The target was an MGMT family protein from Hyphomicrobiales.

Target sequence: MASEQTERMVRLLAYVARNKATITYGEFAGIVGGMIARGAGQKLTKELAPHCREQGLPPLWALVVNAGTGQSSDPEVTPADLAHCYSFKWKAPQD

Starting binder sequence: QLERLNPYMSLNEQFDYAMELFKETKKKNPKWSFQQVLKEVKKILPREVEENGFSDEEREYYDESFSDN

Structure prediction before any mutation:
């Protein structure tokens, strides 16, 4: 069952994806709320990723990047994951 | 009026407000990149949320392995 925080994560990252952008862990944590920047990776892995798989959403966690490197800290994230997020049809699939 | 968030707002309310500000800021500045719009939205967030999203009390528990030692 998705929490309110998980839904905020999806809404924010869907908007980031629509804009073909990325967001840092600190920015992500601060806007979503209820987490610290260091804890954001756990939230992405343990909450967002299962939710995305269940809902047929692209790998939104790939859009969250380290401010210093500009890359996800998740070693399993690939450029294909970013491309998937950016090409996804974000209009309500069926209303 | 919305340069600061009300302390009585829930996290969902604060988030909804931030998302609307994203949309409004982009609408007013259609040529801005996402990062330029984000910079403006960050100005209205509470300092604690903008920095880390947790209270100073949690910050004290946080220092288990990253002290300057």
């Amino acid at each position: 069952m998705a929490s309110e925080q998980t839904e905020r994560m999806v809404r924010l990252l869907a908007y980031v994806a629509r804009n073909k952008a990325t967001i840092t862990y600190g920015e992500f944590a601060g806007i979503v709320g209820g987490m610290i920047a260091r804890g954001a990776g756990q939230k992405l892995t343990k909450e967002l990723a299962p939710h995305c798989r269940e809902q047929g959403l692209p790998p939104l966690w790939a859009l969250v990047v380290n401010a210093g490197t500009g890359q996800s800290s998740d070693p399993e994230v690939t450029p294909a994951d970013l491309a998937h997020c950016y090409s996804f049809k974000w209009k309500a699939p069926q209303d | 009026q919305l340069e600061r968030l009300n302390p009585y707002m829930s996290l969902n309310e604060q988030f909804d407000y931030a998302m609307e500000l994203f949309k409004e800021t982009k609408k007013k500045n259609p040529k801005w990149s996402f990062q330029q719009v984000l910079k403006e939205v960050k100005k209205i967030l509470p300092r604690e949320v903008e920095e880390n999203g947790f209270s100073d009390e949690e910050r004290e528990y946080y220092d288990e392995s990253f002290s300057d030692n």

Every structure described here, and every gain, loss or tie, was computed rather than measured.

The first candidate swapped the binder's phenylalanine 15 to glutamate, aspartate 16 to lysine and glutamate 64 to aspartate. In the first helix, Phe15 had packed against the target's Arg8, Arg11, Leu12, Ile31 and Val32, and Asp16 had formed a salt bridge with that same Arg11; Glu64 had only grazed the target. The swaps likely disfavored complex formation, and the starting design remained the incumbent. Glu15 took over the salt bridge but no longer covered the target's Leu12 and Val32, perhaps a poor exchange on a hydrophobic patch.

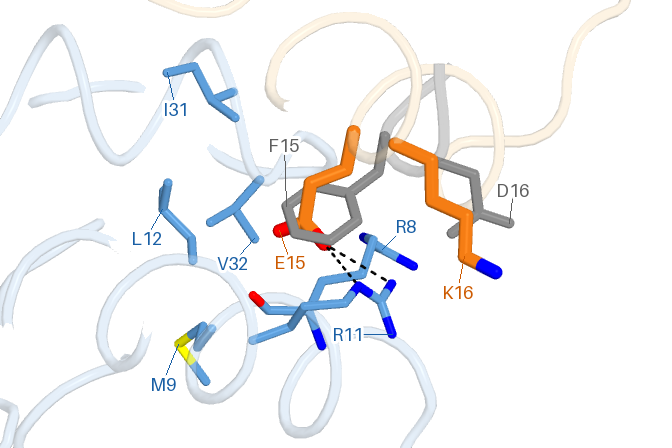
Phenylalanine 15 to glutamate and aspartate 16 to lysine near target Arg8, Arg11, Leu12 and Ile31, with old side chains gray, new ones orange and target residues blue. Dashes in these pictures mark polar contacts in a single prediction; only those that persist from model to model count as bonds in the text.

Next came leucine 45 to valine, phenylalanine 54 to methionine and phenylalanine 66 to isoleucine. Only Leu45, in the second helix, had reached the target, brushing its Ile31. Were the binder to take on these swaps, the predicted result would be essentially no change in binding, so the incumbent stayed. Val45 packed on the target's Gly30 and Ile31 in a shifted pose, to no evident benefit.

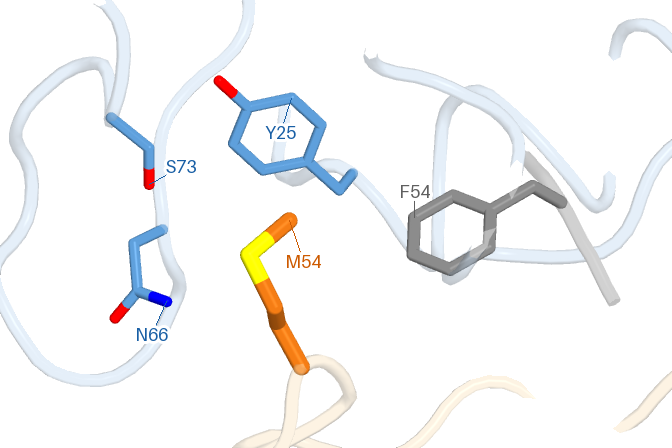
Phenylalanine 54 to methionine near target Tyr25, Asn66 and Ser73, with the old binder laid onto the new pose.

Another candidate altered the second helix with leucine 45 to isoleucine, valine 49 to arginine and glutamate 50 to lysine. Leu45 had brushed the target's Ile31, Val49 had rested on its Gly30, and Glu50 had made no steady contact. In the model, this variant engaged the target far more strongly than the incumbent did, and replaced it. None of the new side chains held a contact. Instead the pose shifted, and the third helix brought Phe66 onto the target's Gly30 and Ile31 while Ser65 hydrogen-bonded to the backbone of the target's Met35. The gain was probably indirect and could not be assigned to any single swap.

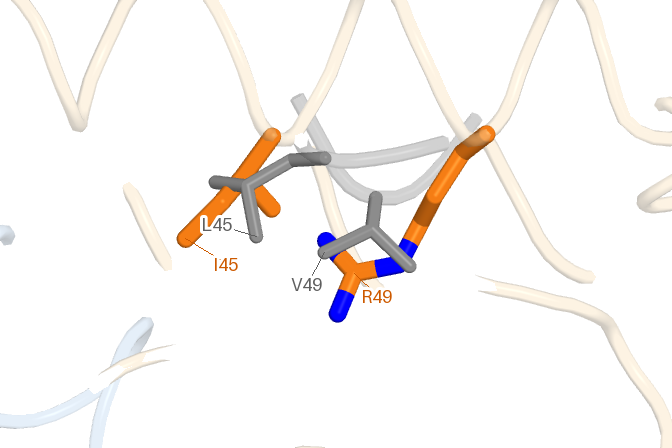
Valine 49 to arginine and leucine 45 to isoleucine, with the old binder laid onto the new pose and no target residue near enough to draw.

Aspartate 68 to glutamine was then tried alone. In the binder's tail, Asp68 had hydrogen-bonded to the target's Thr24 and packed on its Ala67. According to the prediction, the variant bound worse than the incumbent, and it was dropped. Gln68 found no steady partner, and the binder's Ser65 and Phe66 lost their contacts too, suggesting that the short carboxylate had helped hold the third helix in place.

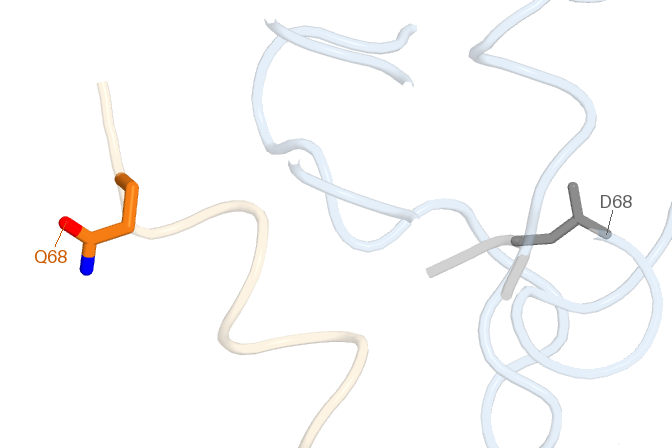
Aspartate 68 to glutamine, with the old binder laid onto the new pose and no target residue within drawing range.

The following candidate combined phenylalanine 15 to valine, aspartate 16 to proline, glutamine 35 to leucine and glutamate 64 to leucine. Phe15 had covered the hydrophobic patch, Asp16 had paired with the target's Arg11, Gln35 had hydrogen-bonded to the backbone of its Thr22, and Glu64 had skimmed its Ile36 and Ala37. The set appeared to compromise predicted binding severely and was rejected. No reliable complex emerged. A proline within the first helix and a much smaller side chain at 15 were both plausible causes.

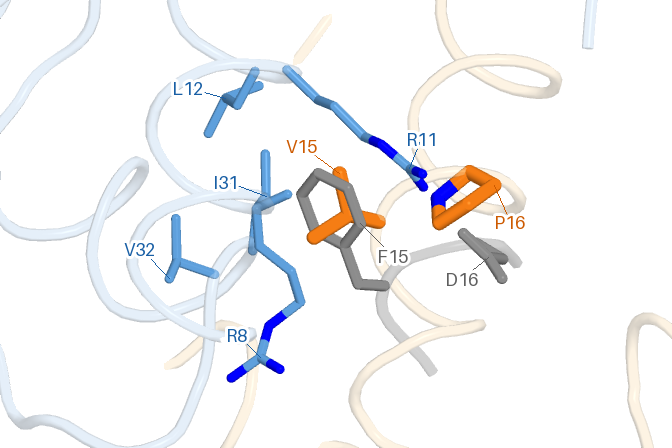
Phenylalanine 15 to valine and aspartate 16 to proline near target Arg8, Arg11, Leu12, Ile31 and Val32.

Leucine 11 to phenylalanine came together with aspartate 16 to leucine, phenylalanine 22 to glutamine and serine 65 to proline. Leu11 had lain at the rim and Asp16 in its salt bridge; Phe22 had packed on the target's Tyr15 and Ile31, and Ser65 had met its Ala29 and Met35. The combination was likely a major setback and was not kept. The binder could not be placed with confidence, perhaps because glutamine removed a hydrophobic surface or proline disturbed the third helix.

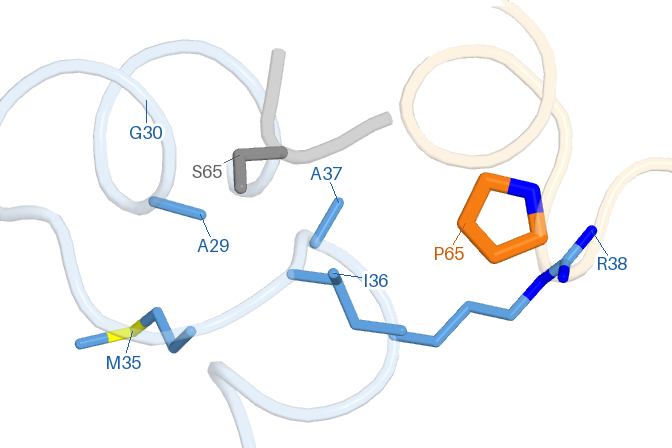
Serine 65 to proline near target Ala29, Gly30 and Met35, with the variant laid onto the earlier design's pose.

A single swap, isoleucine 45 to leucine, restored the starting residue where Ile45 had made no steady contact. It likely disfavored complex formation, and isoleucine stayed. Leu45 grazed the target's Ile31 and the binder's Arg49 reached the target backbone, but Ser65 and Phe66 lost their hold. In this background, the branching of residue 45 seemed to influence which helix lay against the target's Gly30 and Ile31.

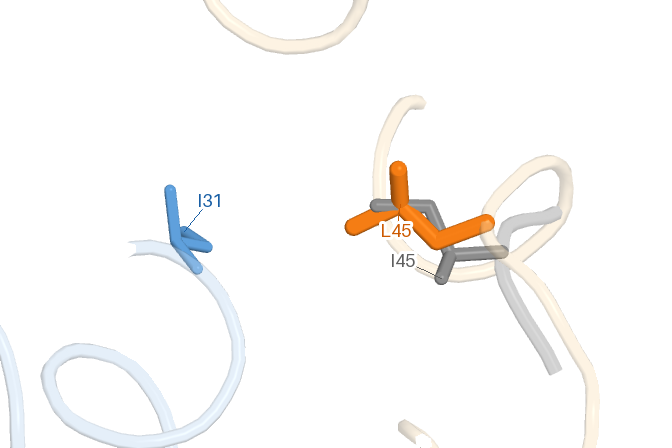
Isoleucine 45 to leucine beside target Ile31.

The next candidate carried leucine 11 to threonine, phenylalanine 66 to leucine and aspartate 68 to glutamate. Leu11 had lightly touched the target's Arg8, Gly33 and Gly34, Phe66 had covered its Gly30 and Ile31, and Asp68 had bonded to its Thr24. Were the binder to adopt these swaps, the expected result would be a loss of binding, so they were set aside. Thr11 packed on the target's Gly33, but Leu66 and Glu68 both came away. A flat ring may have suited the exposed surface of a glycine better than leucine did.

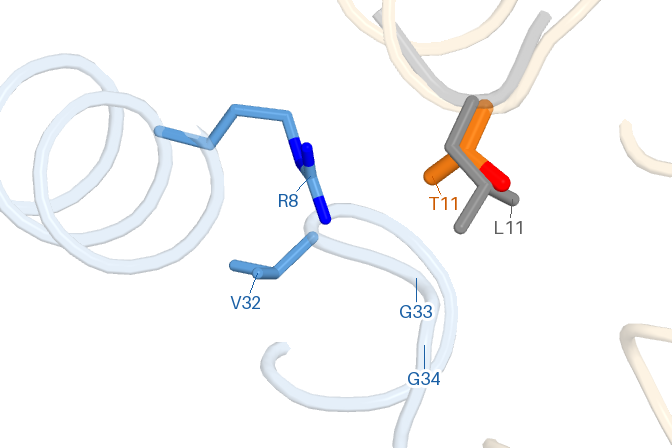
Leucine 11 to threonine near target Arg8, Val32, Gly33 and Gly34.

Phenylalanine 34 to histidine was joined by tyrosine 61 to tryptophan, serine 65 to leucine and phenylalanine 66 to tyrosine. Phe34, in the second helix, had packed on the target's Tyr15, Val16, Asn19 and Ala21. Tyr61 had skimmed its Gly34 and Met35, Ser65 had bonded to that methionine's backbone, and Phe66 had covered its Gly30 and Ile31. The modelled variant engaged the target far less strongly than the incumbent did and was discarded. Tyr66 kept the old packing, but His34 lost the target's Val16, Trp61 made no steady contact, and Leu65 traded the hydrogen bond for packing on the target's Ile36. A smaller, more polar ring at 34 may have been part of the cost.

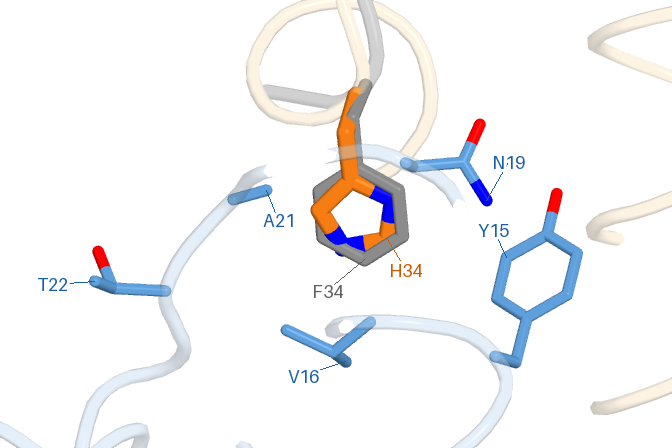
Phenylalanine 34 to histidine near target Tyr15, Val16, Asn19 and Ala21.

Then came leucine 11 to arginine, phenylalanine 15 to tyrosine, methionine 19 to glutamine and serine 65 to tryptophan. Leu11 had sat at the rim, Phe15 on the hydrophobic patch, Met19 on the target's Leu12 and Tyr15, and Ser65 against its Ala29 and Met35. According to the prediction, this variant bound far worse than the incumbent, which was retained. No trustworthy pose was found. Polar groups on the hydrophobic face, or bulk where a serine had fitted, could each have been responsible.

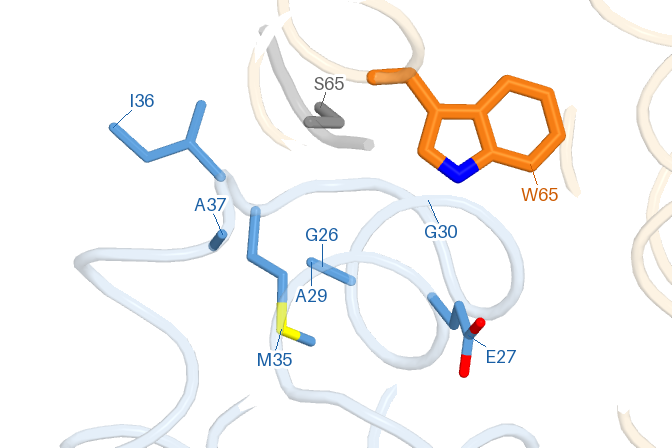
Serine 65 to tryptophan near target Ala29, Gly30 and Met35, with the variant laid onto the earlier design's pose.

A further candidate swapped asparagine 12 to tyrosine, tyrosine 61 to lysine and asparagine 69 to glutamine. Asn12 had hydrogen-bonded to the target's Glu4 and Arg8, whereas Tyr61 and Asn69 had made only glancing contacts. These swaps appeared to weaken computed binding greatly and were not carried forward. Tyr12 merely brushed the charged pair, Lys61 and Gln69 held nothing, and the binder's Ser65 and Phe66 disengaged. Asparagine's compact amide, both donor and acceptor, was probably the better match for an acid beside a base.

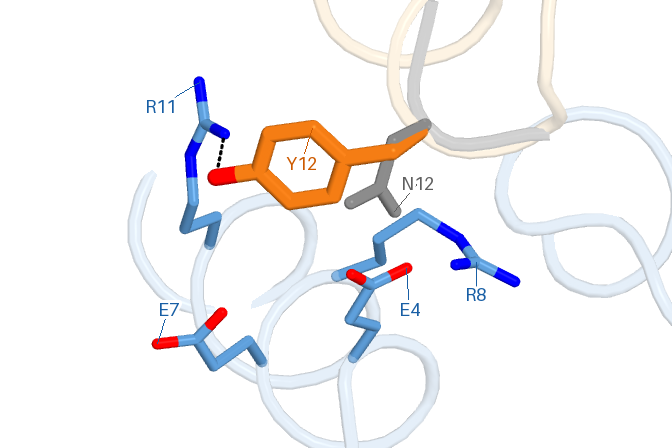
Asparagine 12 to tyrosine near target Glu4, Glu7, Arg8 and Arg11.

Alanine 18 to leucine, leucine 38 to isoleucine, lysine 42 to tyrosine and asparagine 69 to leucine were tested together. Leu38 had packed on the target's Ile23 and Glu27, and Lys42 had formed a salt bridge with that glutamate; Ala18 and Asn69 had only grazed the target. The set was likely a large setback, and the incumbent stood. Ile38 and Tyr42 still packed, but the salt bridge was gone. Leu18 and the binder's Ile45 now lay on the target's Ile31, possibly crowding out Phe66, which lost its place.

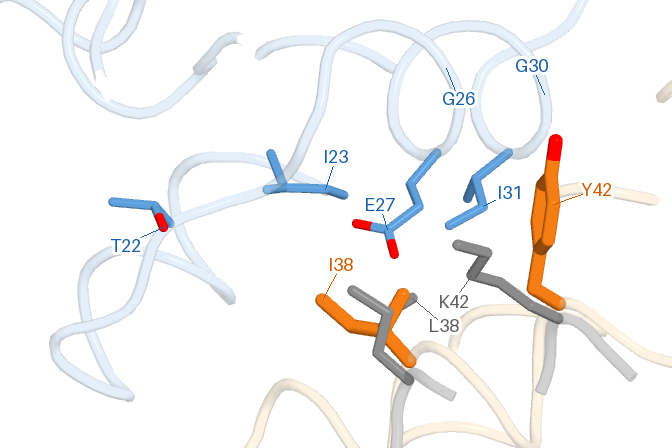
Leucine 38 to isoleucine and lysine 42 to tyrosine near target Ile23, Glu27, Gly30 and Ile31.

The next swaps were leucine 11 to glutamate, glutamine 14 to arginine, glutamine 35 to asparagine and aspartate 68 to glutamate. Leu11 had been peripheral and Gln14 out of contact, while Gln35 and Asp68 had bonded to the target's Thr22 and Thr24, respectively. Together they likely disfavored complex formation and were dropped. Asn35 preserved its bond and Glu11 packed on the target's Gly33, but Glu68 lost the bond to Thr24, which suggested that the same charge on a longer side chain was no substitute.

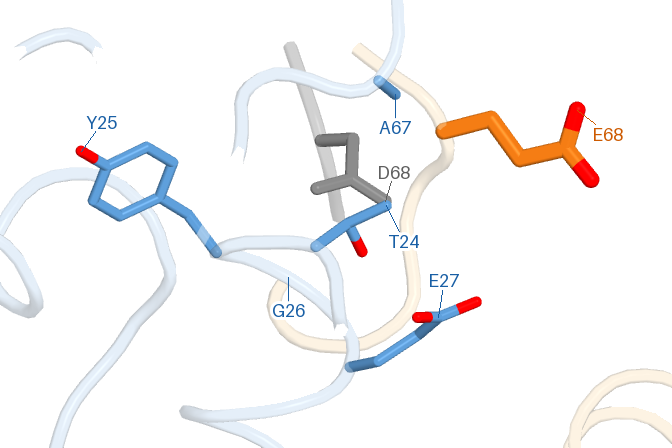
Aspartate 68 to glutamate near target Thr24, Glu27 and Ala67.

Glutamine 14 to arginine returned, this time with isoleucine 45 to leucine, proline 46 to leucine and aspartate 68 to glutamine. Of the old residues, only Asp68 had held the target, at Thr24 and Ala67. Were the binder to take on this set, the predicted result would be an improvement in binding, and the candidate became the incumbent. Gln68 made only light contact and the other new residues none, yet the binder's Tyr61 and Ser65 found new backbone partners in the target's Ala37 and Gly26. The swaps at 45 and 68 had each hurt alone, so context evidently mattered. Removing a proline may have steadied the second helix, although no variant isolated that swap.

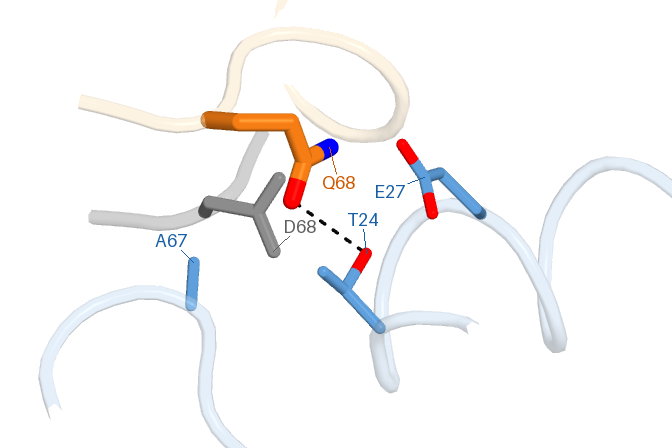
Aspartate 68 to glutamine near target Thr24, Glu27 and Ala67, with the old binder laid onto the new pose.

Arginine 49 to valine restored another starting residue, at a position where Arg49 had no steady target contact. The variant was computed to engage the target more strongly than the incumbent did, and took its place. Val49 also stayed clear of the target, but the binder's Tyr61 settled onto the target's Gly30 and bonded to the backbone of its Ala29, while the binder's Tyr62 and Ser65 gave up contacts. The benefit probably came through this reseating of the third helix.

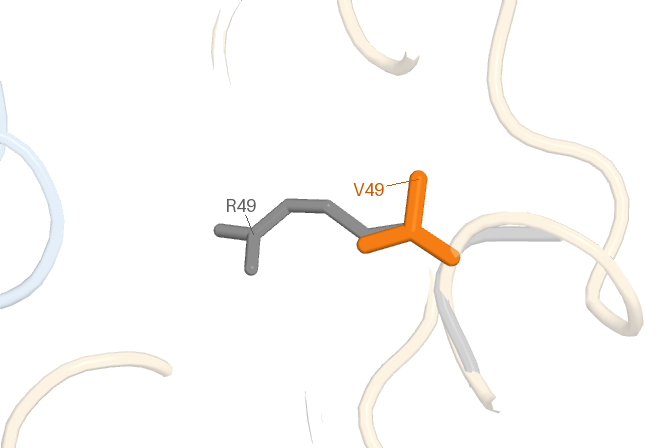
Arginine 49 to valine, with no target residue close enough to draw.

Glutamine 35 to valine was tried on its own. Gln35 had hydrogen-bonded to the backbone of the target's Thr22. According to the prediction, the variant bound much as the incumbent did, and glutamine stayed. Val35 made no steady contact, so the bond seemed to be worth little, as is common where water can take a polar partner's place.

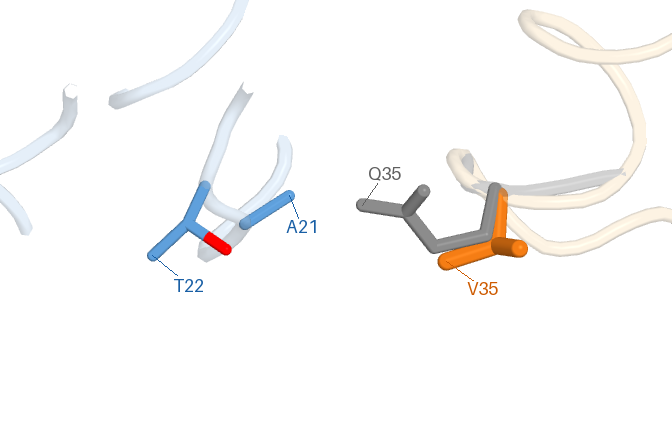
Glutamine 35 to valine near target Ala21 and Thr22.

Another candidate combined asparagine 12 to tryptophan, phenylalanine 22 to leucine, lysine 26 to methionine and tyrosine 62 to histidine. Asn12 had bonded to the target's Glu4 and Arg8, Phe22 had packed on its Tyr15 and Ile31, Lys26 had been free, and Tyr62 had grazed its Gly30. The swaps appeared to compromise predicted binding badly and were rejected. Trp12 packed without hydrogen bonding, Leu22 lost the target's Ile31, and the binder's Lys42 lost its salt bridge. New packing by Met26 on the target's Tyr15 and Asn19 apparently could not compensate.

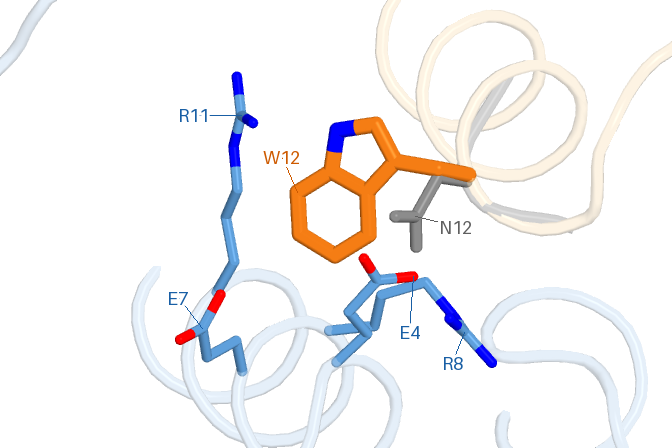
Asparagine 12 to tryptophan near target Glu4, Glu7, Arg8 and Arg11.

Phenylalanine 15 to leucine was combined with aspartate 16 to phenylalanine, tyrosine 61 to phenylalanine and asparagine 69 to aspartate. Phe15 had covered the hydrophobic patch and Asp16 had paired with the target's Arg11. Tyr61 had bonded to the backbone of the target's Ala29 and Met35, and Asn69 to that of its Gly68. The set was likely a wash, leaving the incumbent in place. Leu15 retained part of the patch and Phe61 still packed on the target's Gly30 and Ile36, but those polar links were lost. The contacts did not fully explain the tie, which hinted that hydrophobic packing mattered more here.

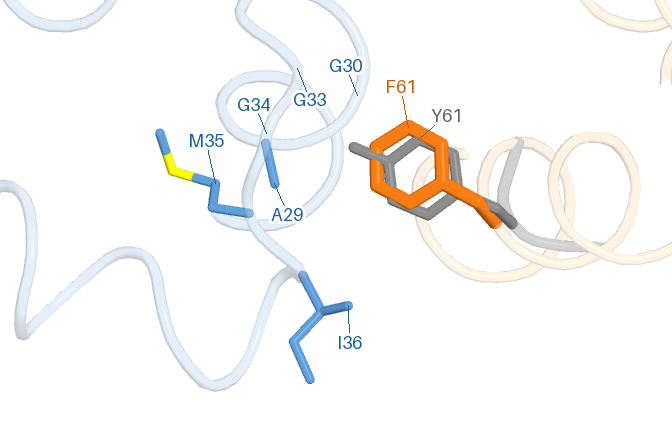
Tyrosine 61 to phenylalanine near target Ala29, Gly30, Met35 and Ile36.

The best design was therefore the incumbent left by arginine 49 to valine, predicted to bind far better than the start and with a confidently modelled interface. It differed from the start by glutamine 14 to arginine, proline 46 to leucine, glutamate 50 to lysine and aspartate 68 to glutamine.

Final binder sequence: QLERLNPYMSLNERFDYAMELFKETKKKNPKWSFQQVLKEVKKILLREVKENGFSDEEREYYDESFSQN

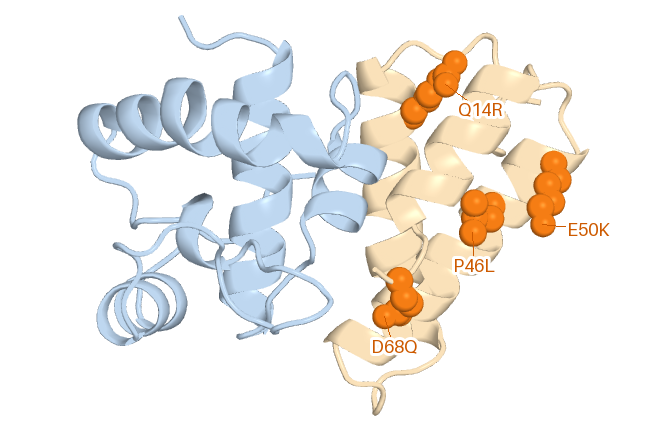
The final complex, with the target pale blue, the binder pale orange and the side chains that differ from the start as orange spheres.

For this target, the predictions favored a broad hydrophobic face. The binder's Phe15, Met19 and Phe22 covered the target's Leu12, Tyr15, Ile31 and Val32, with leucine tolerated at 15 in one combination. Its Phe34 and Leu38 extended that cover to the target's Val16, Ala21 and Ile23, and aromatic rings at 61 and 66 lay over the target's Gly30. Around this face, the predictions favored a small amide at binder position 12 for the target's Glu4 and Arg8, and a positive charge at 42 for its Glu27. The binder's hydrogen bond at 35 appeared dispensable, as possibly did the salt bridge at 16, while the need for aspartate at 68 depended on context.

The features to avoid, inferred from combined swaps, were polar side chains on the hydrophobic face, large rings at 12, bulky residues at 65 and prolines in the contacting helices. Binder positions 45 to 50 also deserved attention despite making little contact, since every predicted gain included a swap there and came with new contacts from the third helix.